Client: A tryptophan sits in a loop of my target, a PEGA domain-containing protein from Alcaligenaceae.

The target sequence is: MAPQEEAPKPKPVPVLVRLDIRPWGEVWINGVARGISPPVKELRLIPGKYQVLLRNADLPPYRATLEVKPGKPAVISHAFQ

My starting minibinder, 67 residues long, is: SYEDEQDAIRFLKQLLAAIKRGNLRRARIYYRIDRQFLEFGELSRRFRRRLERALERAEREMERMEQ

In silico complex, binder last:
């Protein structure tokens, strides 16, 4: 017998976040590597605030805060140089 | 897709140029990018095989450069 009394909490629905990074960039979200764009073209993030870090070799890194809102797709866009 | 394959070719050229110049740090960056295309890119089977072979050759050259 495994009673589960607590009602499940609603789970946040991930939101699409498109990447438009030229010519390329390493993508870090809250200190976690998410790959290199391109070829990575999008992320799925639950709503919240995120620290974005984009790196391209020795060029100055790009840092920003991204707020992801429920049901509202977002874009991370950056051109190095 | 054509775009992915063209991008992968562009990075492969940069990888090979970095190897030719003896720039191992840059070579490792471009090698990693093209490995990402094998995982996330939309590539034809023929292109995938050719990219895999090119990366195998580049990896051996980079290992030689580490000596």
């Amino acid at each position: 017998m495994a009673p589960q009394e607590e009602a499940p909490k609603p789970k946040p629905v991930p939101v699409l976040v498109r990447l438009d990074i030229r010519p390329w960039g390493e993508v870090w979200i809250n200190g976690v590597a998410r790959g290199i764009s391109p070829p990575v073209k999008e992320l799925r993030l639950i709503p919240g605030k995120y620290q974005v870090l984009l790196r391209n070799a020795d060029l100055p890194p790009y840092r920003a805060t991204l707020e992801v809102k429920p049901g509202k797709p977002a874009v991370i866009s950056h051109a190095f140089q | 897709s054509y775009e992915d394959e063209q991008d992968a070719i562009r990075f492969l050229k940069q990888l090979l140029a970095a190897i030719k110049r003896g720039n191992l740090r840059r070579a490792r960056i471009y090698y990693r990018i093209d490995r990402q295309f094998l995982e996330f890119g939309e590539l034809s089977r023929r292109f995938r095989r050719r990219l895999e072979r090119a990366l195998e050759r580049a990896e051996r050259e980079m290992e030689r450069m580490e000596q």

How do they meet?

Consultant: All structures and binding effects here are computed, and none of these binders has been made or tested. The binder uses two helices to cover that tryptophan, Trp24, and nearby nonpolar target residues, including Ile36, Pro38 and Pro39. Binder Asp4, Arg25 and Arg32 form salt bridges with target Lys41, Asp58 and Glu26, respectively.

Client: With that design as the baseline, what does F11Y+F37D do?

Consultant: Binder Phe11 rests against target Trp24, and Phe37 against target Pro38 and Pro39. Predicted binding is greatly reduced, and the variant has no reliable bound arrangement. A charge beside the prolines may be costly, but either mutation could be responsible.

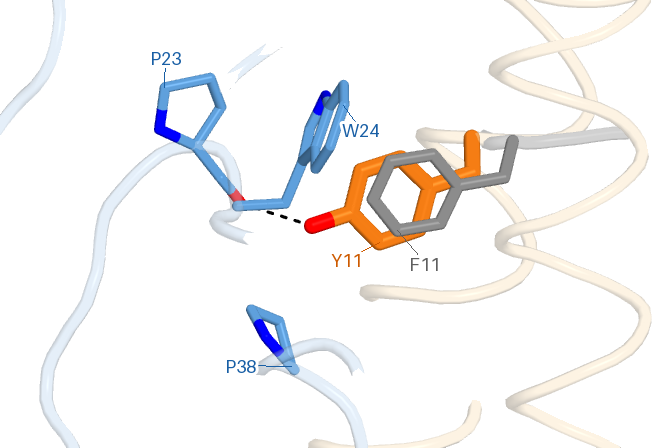
F11Y near target Pro23, Trp24 and Pro38, with the old side chain gray, the new one orange and target residues blue. Dashes in these pictures mark polar contacts in a single prediction; a bond that most other predictions lack is treated as absent in the text.

Client: What about Q36A?

Consultant: Binder Gln36 hydrogen-bonds to the backbone of target Ile36 and touches both that residue and Pro39. The modelled interaction gets stronger, making this the baseline. Ala36 keeps just the Pro39 contact. Alanine favors helices, and the glutamine's hydrogen bond may not repay the cost of immobilizing a flexible polar side chain.

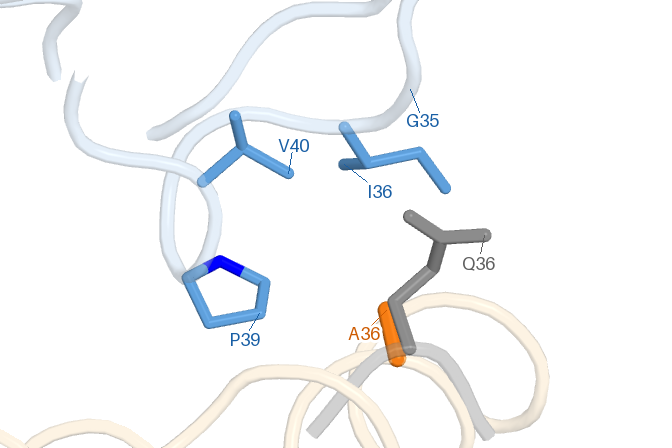
Q36A beside target Ile36, Pro39 and Val40.

Client: How does Y31D+I33V fare?

Consultant: In the binder's second helix, Tyr31 has no lasting target contact, while Ile33 lies against target Trp24 and Ile36. The pair is predicted to boost binding and is carried forward. Val33 keeps both partners, and Asp31 has none. Binder Phe11 now reaches target Pro23, and binder Tyr30 packs against Trp24 and hydrogen-bonds to it. The smaller valine may let its neighbors settle closer, though this variant cannot separate the mutations.

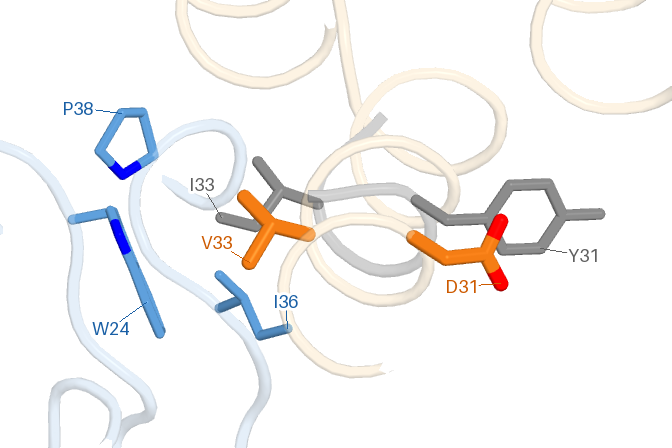
Y31D+I33V with target Trp24, Ile36 and Pro38.

Client: And I29T?

Consultant: Binder Ile29 touches target Trp24 and Ala57. Predicted binding is improved, so Thr29 joins the baseline. It retains Trp24 but leaves Ala57, and binder Arg32 comes away from target Ile36. Those losses don't explain the gain; perhaps a smaller, more polar residue suits the edge of the patch.

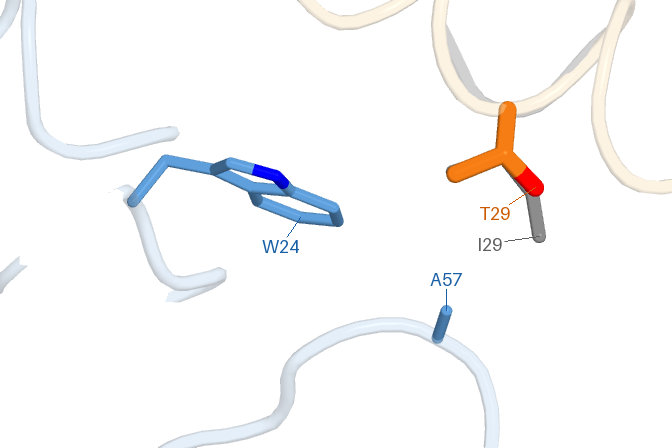
I29T beside target Trp24 and Ala57.

Client: What happens with Y30V?

Consultant: Binder Tyr30 offers target Trp24 both packing and a hydrogen bond. This variant is a far poorer predicted binder, with no dependable placement on the target. Valine lacks the ring and hydroxyl, but the starting design docks without those contacts, so the tyrosine may also support the binder's own structure.

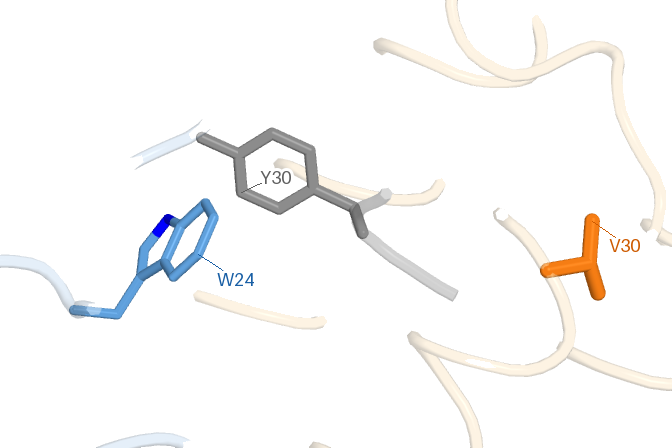
Y30V next to target Trp24.

Client: What comes of D7W+F40Q?

Consultant: Binder Asp7 only grazes target Pro38, while Phe40 covers target Pro39 and Val40. The modelled interaction gets weaker. Trp7 reaches Pro23 and Pro38, Gln40 keeps only Val40, and binder Phe11 shifts from Pro23 to Pro38. The bulky tryptophan might displace Phe11, although the glutamine's share is unknown.

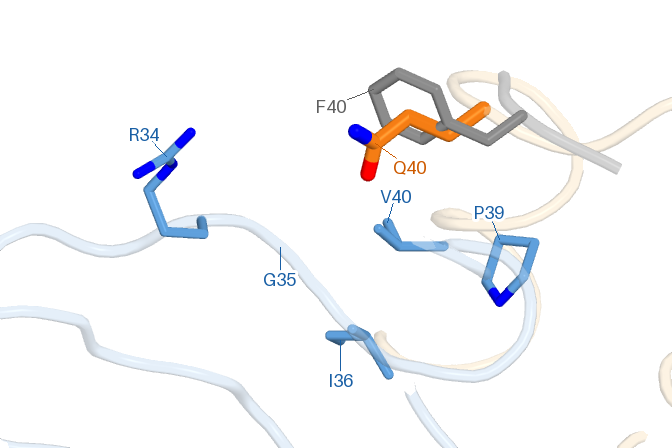
F40Q with target Ile36, Pro39 and Val40.

Client: How about D4Y+F37V?

Consultant: Binder Asp4 pairs with target Lys41, and Phe37 lies over target Pro38 and Pro39. Together the mutations are predicted to diminish binding sharply, and no trustworthy complex emerges. Losing the charge pair, the ring over the prolines, or both could account for it.

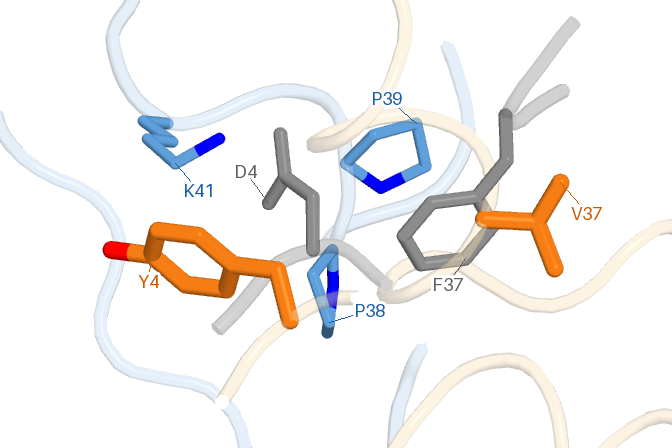
D4Y+F37V with target Pro38, Pro39 and Lys41.

Client: What does F11V do by itself?

Consultant: Phe11, in the binder's first helix, contacts target Pro23 and Trp24. Predicted binding is much reduced, leaving the binder's position uncertain. Valine is nonpolar too, but probably too short to span those loop residues.

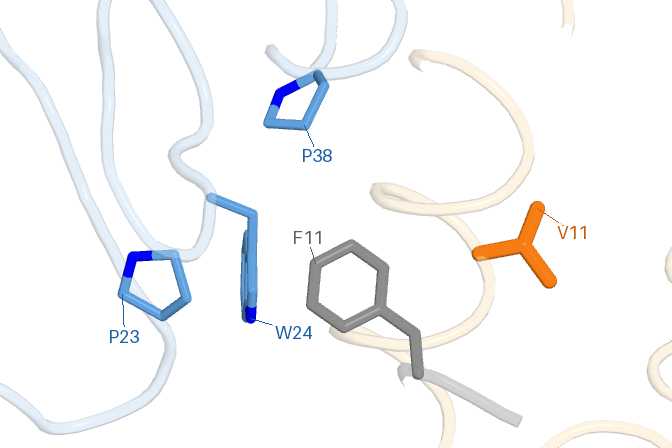
F11V near target Pro23, Trp24 and Pro38.

Client: And F11N+A36L?

Consultant: Binder Phe11 has those same partners, and Ala36 in this baseline sits against target Ile36 and Pro39. The modelled interaction gets far weaker, with no reliable contacts to inspect. Polar asparagine seems a poor substitute for the ring, and leucine may crowd the alanine's space, but their effects are entangled.

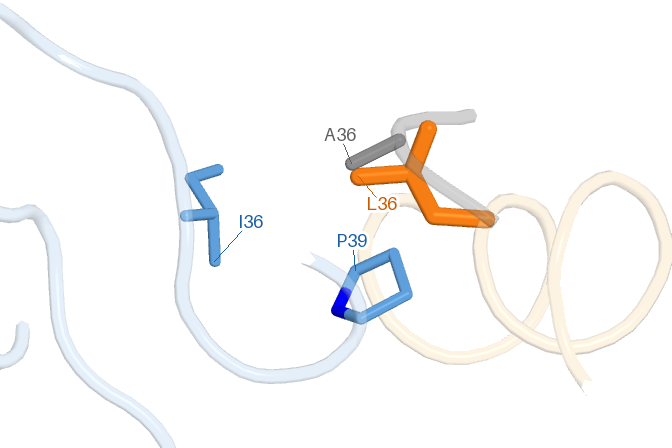
A36L beside target Ile36 and Pro39.

Client: Where does R25M+V33F lead?

Consultant: Binder Arg25 forms a salt bridge with target Asp58, and Val33 nestles against target Trp24 and Ile36. The result is a much poorer predicted binder that lacks a convincing docked position. Methionine cannot supply the charge, and phenylalanine may overfill the valine's space; either could dominate.

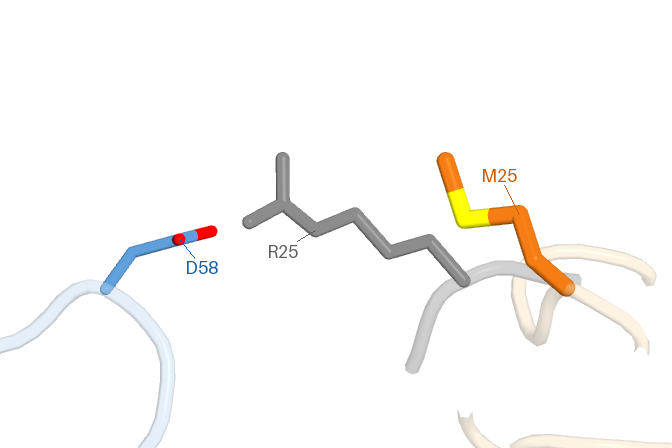
R25M next to target Asp58.

Client: What is the effect of T29R?

Consultant: Binder Thr29 leans on target Trp24. The mutation is predicted to diminish binding greatly. Arg29 touches target Ala57 instead, and binder Tyr30 loses its hydrogen bond to Trp24. Since threonine outperforms both isoleucine and arginine, this position probably favors a compact side chain.

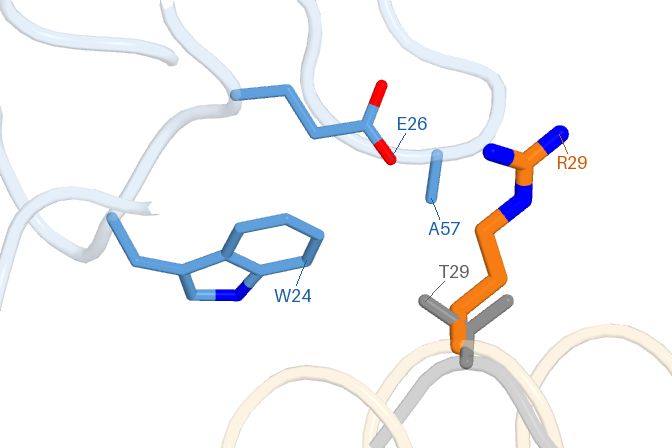
T29R with target Trp24, Glu26 and Ala57.

Client: How does F11I compare with the baseline?

Consultant: It replaces the binder ring lying against target Pro23 and Trp24. The modelled interaction gets much weaker, and no bound geometry is dependable. Taken with valine, this suggests that hydrophobicity alone is insufficient and that phenylalanine's flat face and reach matter.

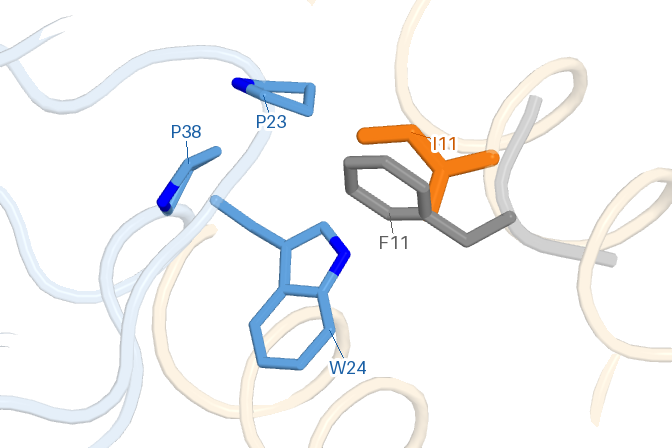
F11I near target Pro23, Trp24 and Pro38.

Client: What about F37Y?

Consultant: Binder Phe37 covers target Pro38 and Pro39. Predicted binding is sharply reduced. Tyr37 still touches both prolines, so the contacts offer no explanation. Its added hydroxyl may be shielded from water without finding a hydrogen-bond partner.

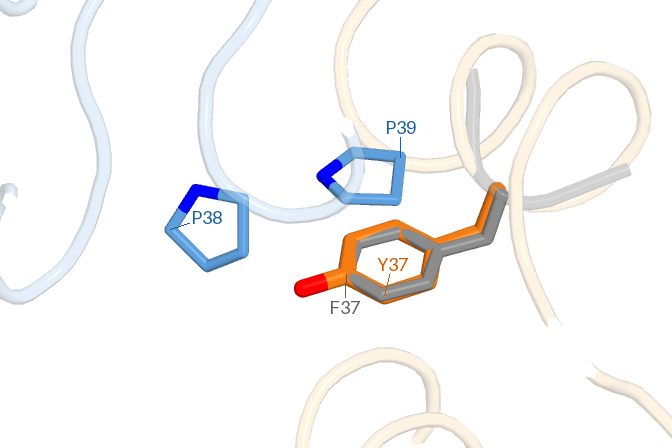
F37Y beside target Pro38 and Pro39.

Client: And the combination V33I+F37Y?

Consultant: Binder Val33 meets target Trp24 and Ile36, while Phe37 meets the proline pair. This is a far poorer predicted binder than the baseline. Both replacements keep their partners, and binder Arg32 regains target Ile36, but binder Phe11 loses Pro23 and Tyr30 loses Trp24 entirely. F37Y alone causes none of those shifts, suggesting that the larger isoleucine holds its neighbors away. Still, Tyr37 could explain the outcome by itself.

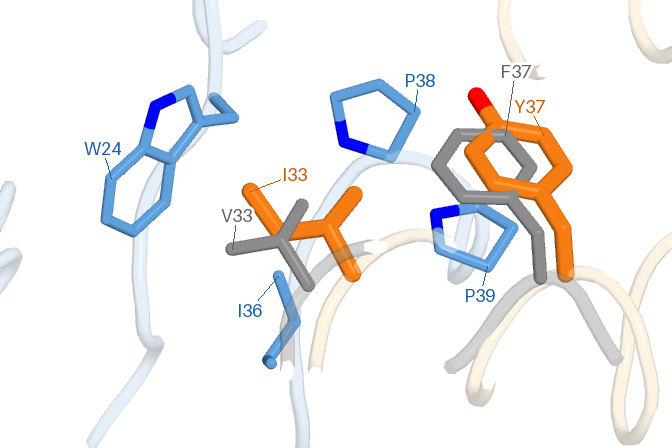
V33I+F37Y with target Trp24, Ile36, Pro38 and Pro39.

Client: What happens with E39R+F40D?

Consultant: Binder Glu39 makes no persistent target contact, and Phe40 rests on target Pro39 and Val40. Predicted binding is improved, and both mutations enter the baseline. Arg39 has no steady partner on the target either, and Asp40 touches only Val40, so direct contacts don't account for the gain. The altered charge pattern might help, but neither mutation can be credited alone.

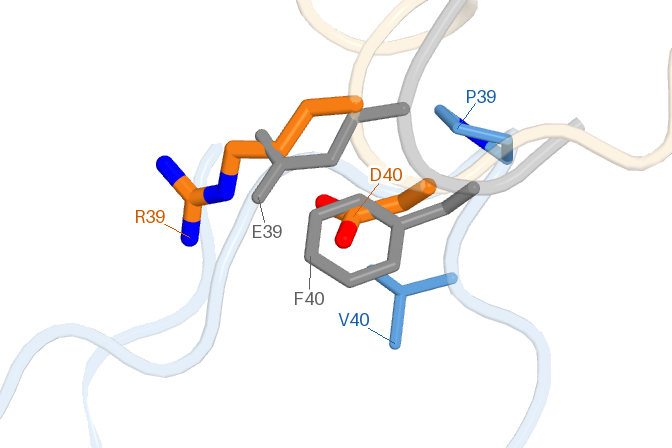
E39R+F40D near target Pro39 and Val40.

Client: How does R32Y fare?

Consultant: Binder Arg32 makes a salt bridge with target Glu26. Predicted binding is essentially unchanged, so the baseline keeps arginine. Tyr32 hydrogen-bonds to Glu26 and lies against it and target Ile36, while binder Tyr30 loses its packing and hydrogen bond with Trp24. The gains and losses plausibly cancel.

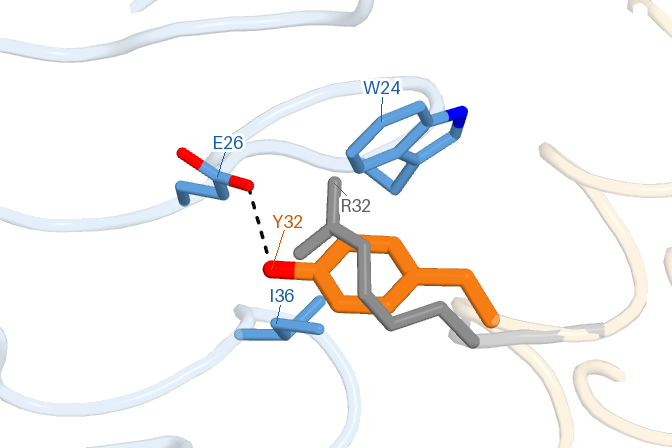
R32Y with target Trp24, Glu26 and Ile36.

Client: Which design is best overall?

Consultant: The one carrying I29T+Y31D+I33V+Q36A+E39R+F40D. It is a far better predicted binder than the starting design, and its interface is modelled with confidence.

Its sequence is: SYEDEQDAIRFLKQLLAAIKRGNLRRARTYDRVDRAFLRDGELSRRFRRRLERALERAEREMERMEQ

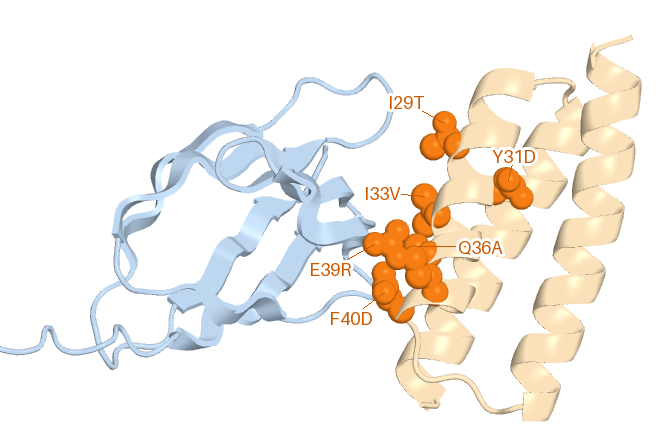
The whole final complex, with the target pale blue, the binder pale orange and side chains that differ from the start as orange spheres.

Client: What does this target want from a binder?

Consultant: The predictions favor aromatic rings against the target's loops: binder Phe11 on Pro23, Trp24 and Pro38, binder Phe37 on Pro38 and Pro39, and binder Tyr30 on Trp24, although Tyr30's contacts appear exchangeable for others. Around those rings they favor small side chains, with binder Thr29 and Val33 beside target Trp24, and binder Ala36 against target Ile36 and Pro39.

The favored design also keeps salt bridges from binder Asp4, Arg25 and Arg32 to target Lys41, Asp58 and Glu26. Asp4 and Arg25 are never changed alone, so their worth is uncertain, and tyrosine serves about as well as Arg32. Binder position 40 needs no ring, at least when Asp40 accompanies Arg39.

In the binder, the predictions argue against branched aliphatic residues at 11, valine at 30, arginine at 29 and even an added hydroxyl at 37. Bulk at 33 or 36 also looks unfavorable, though much of that evidence comes from paired mutations.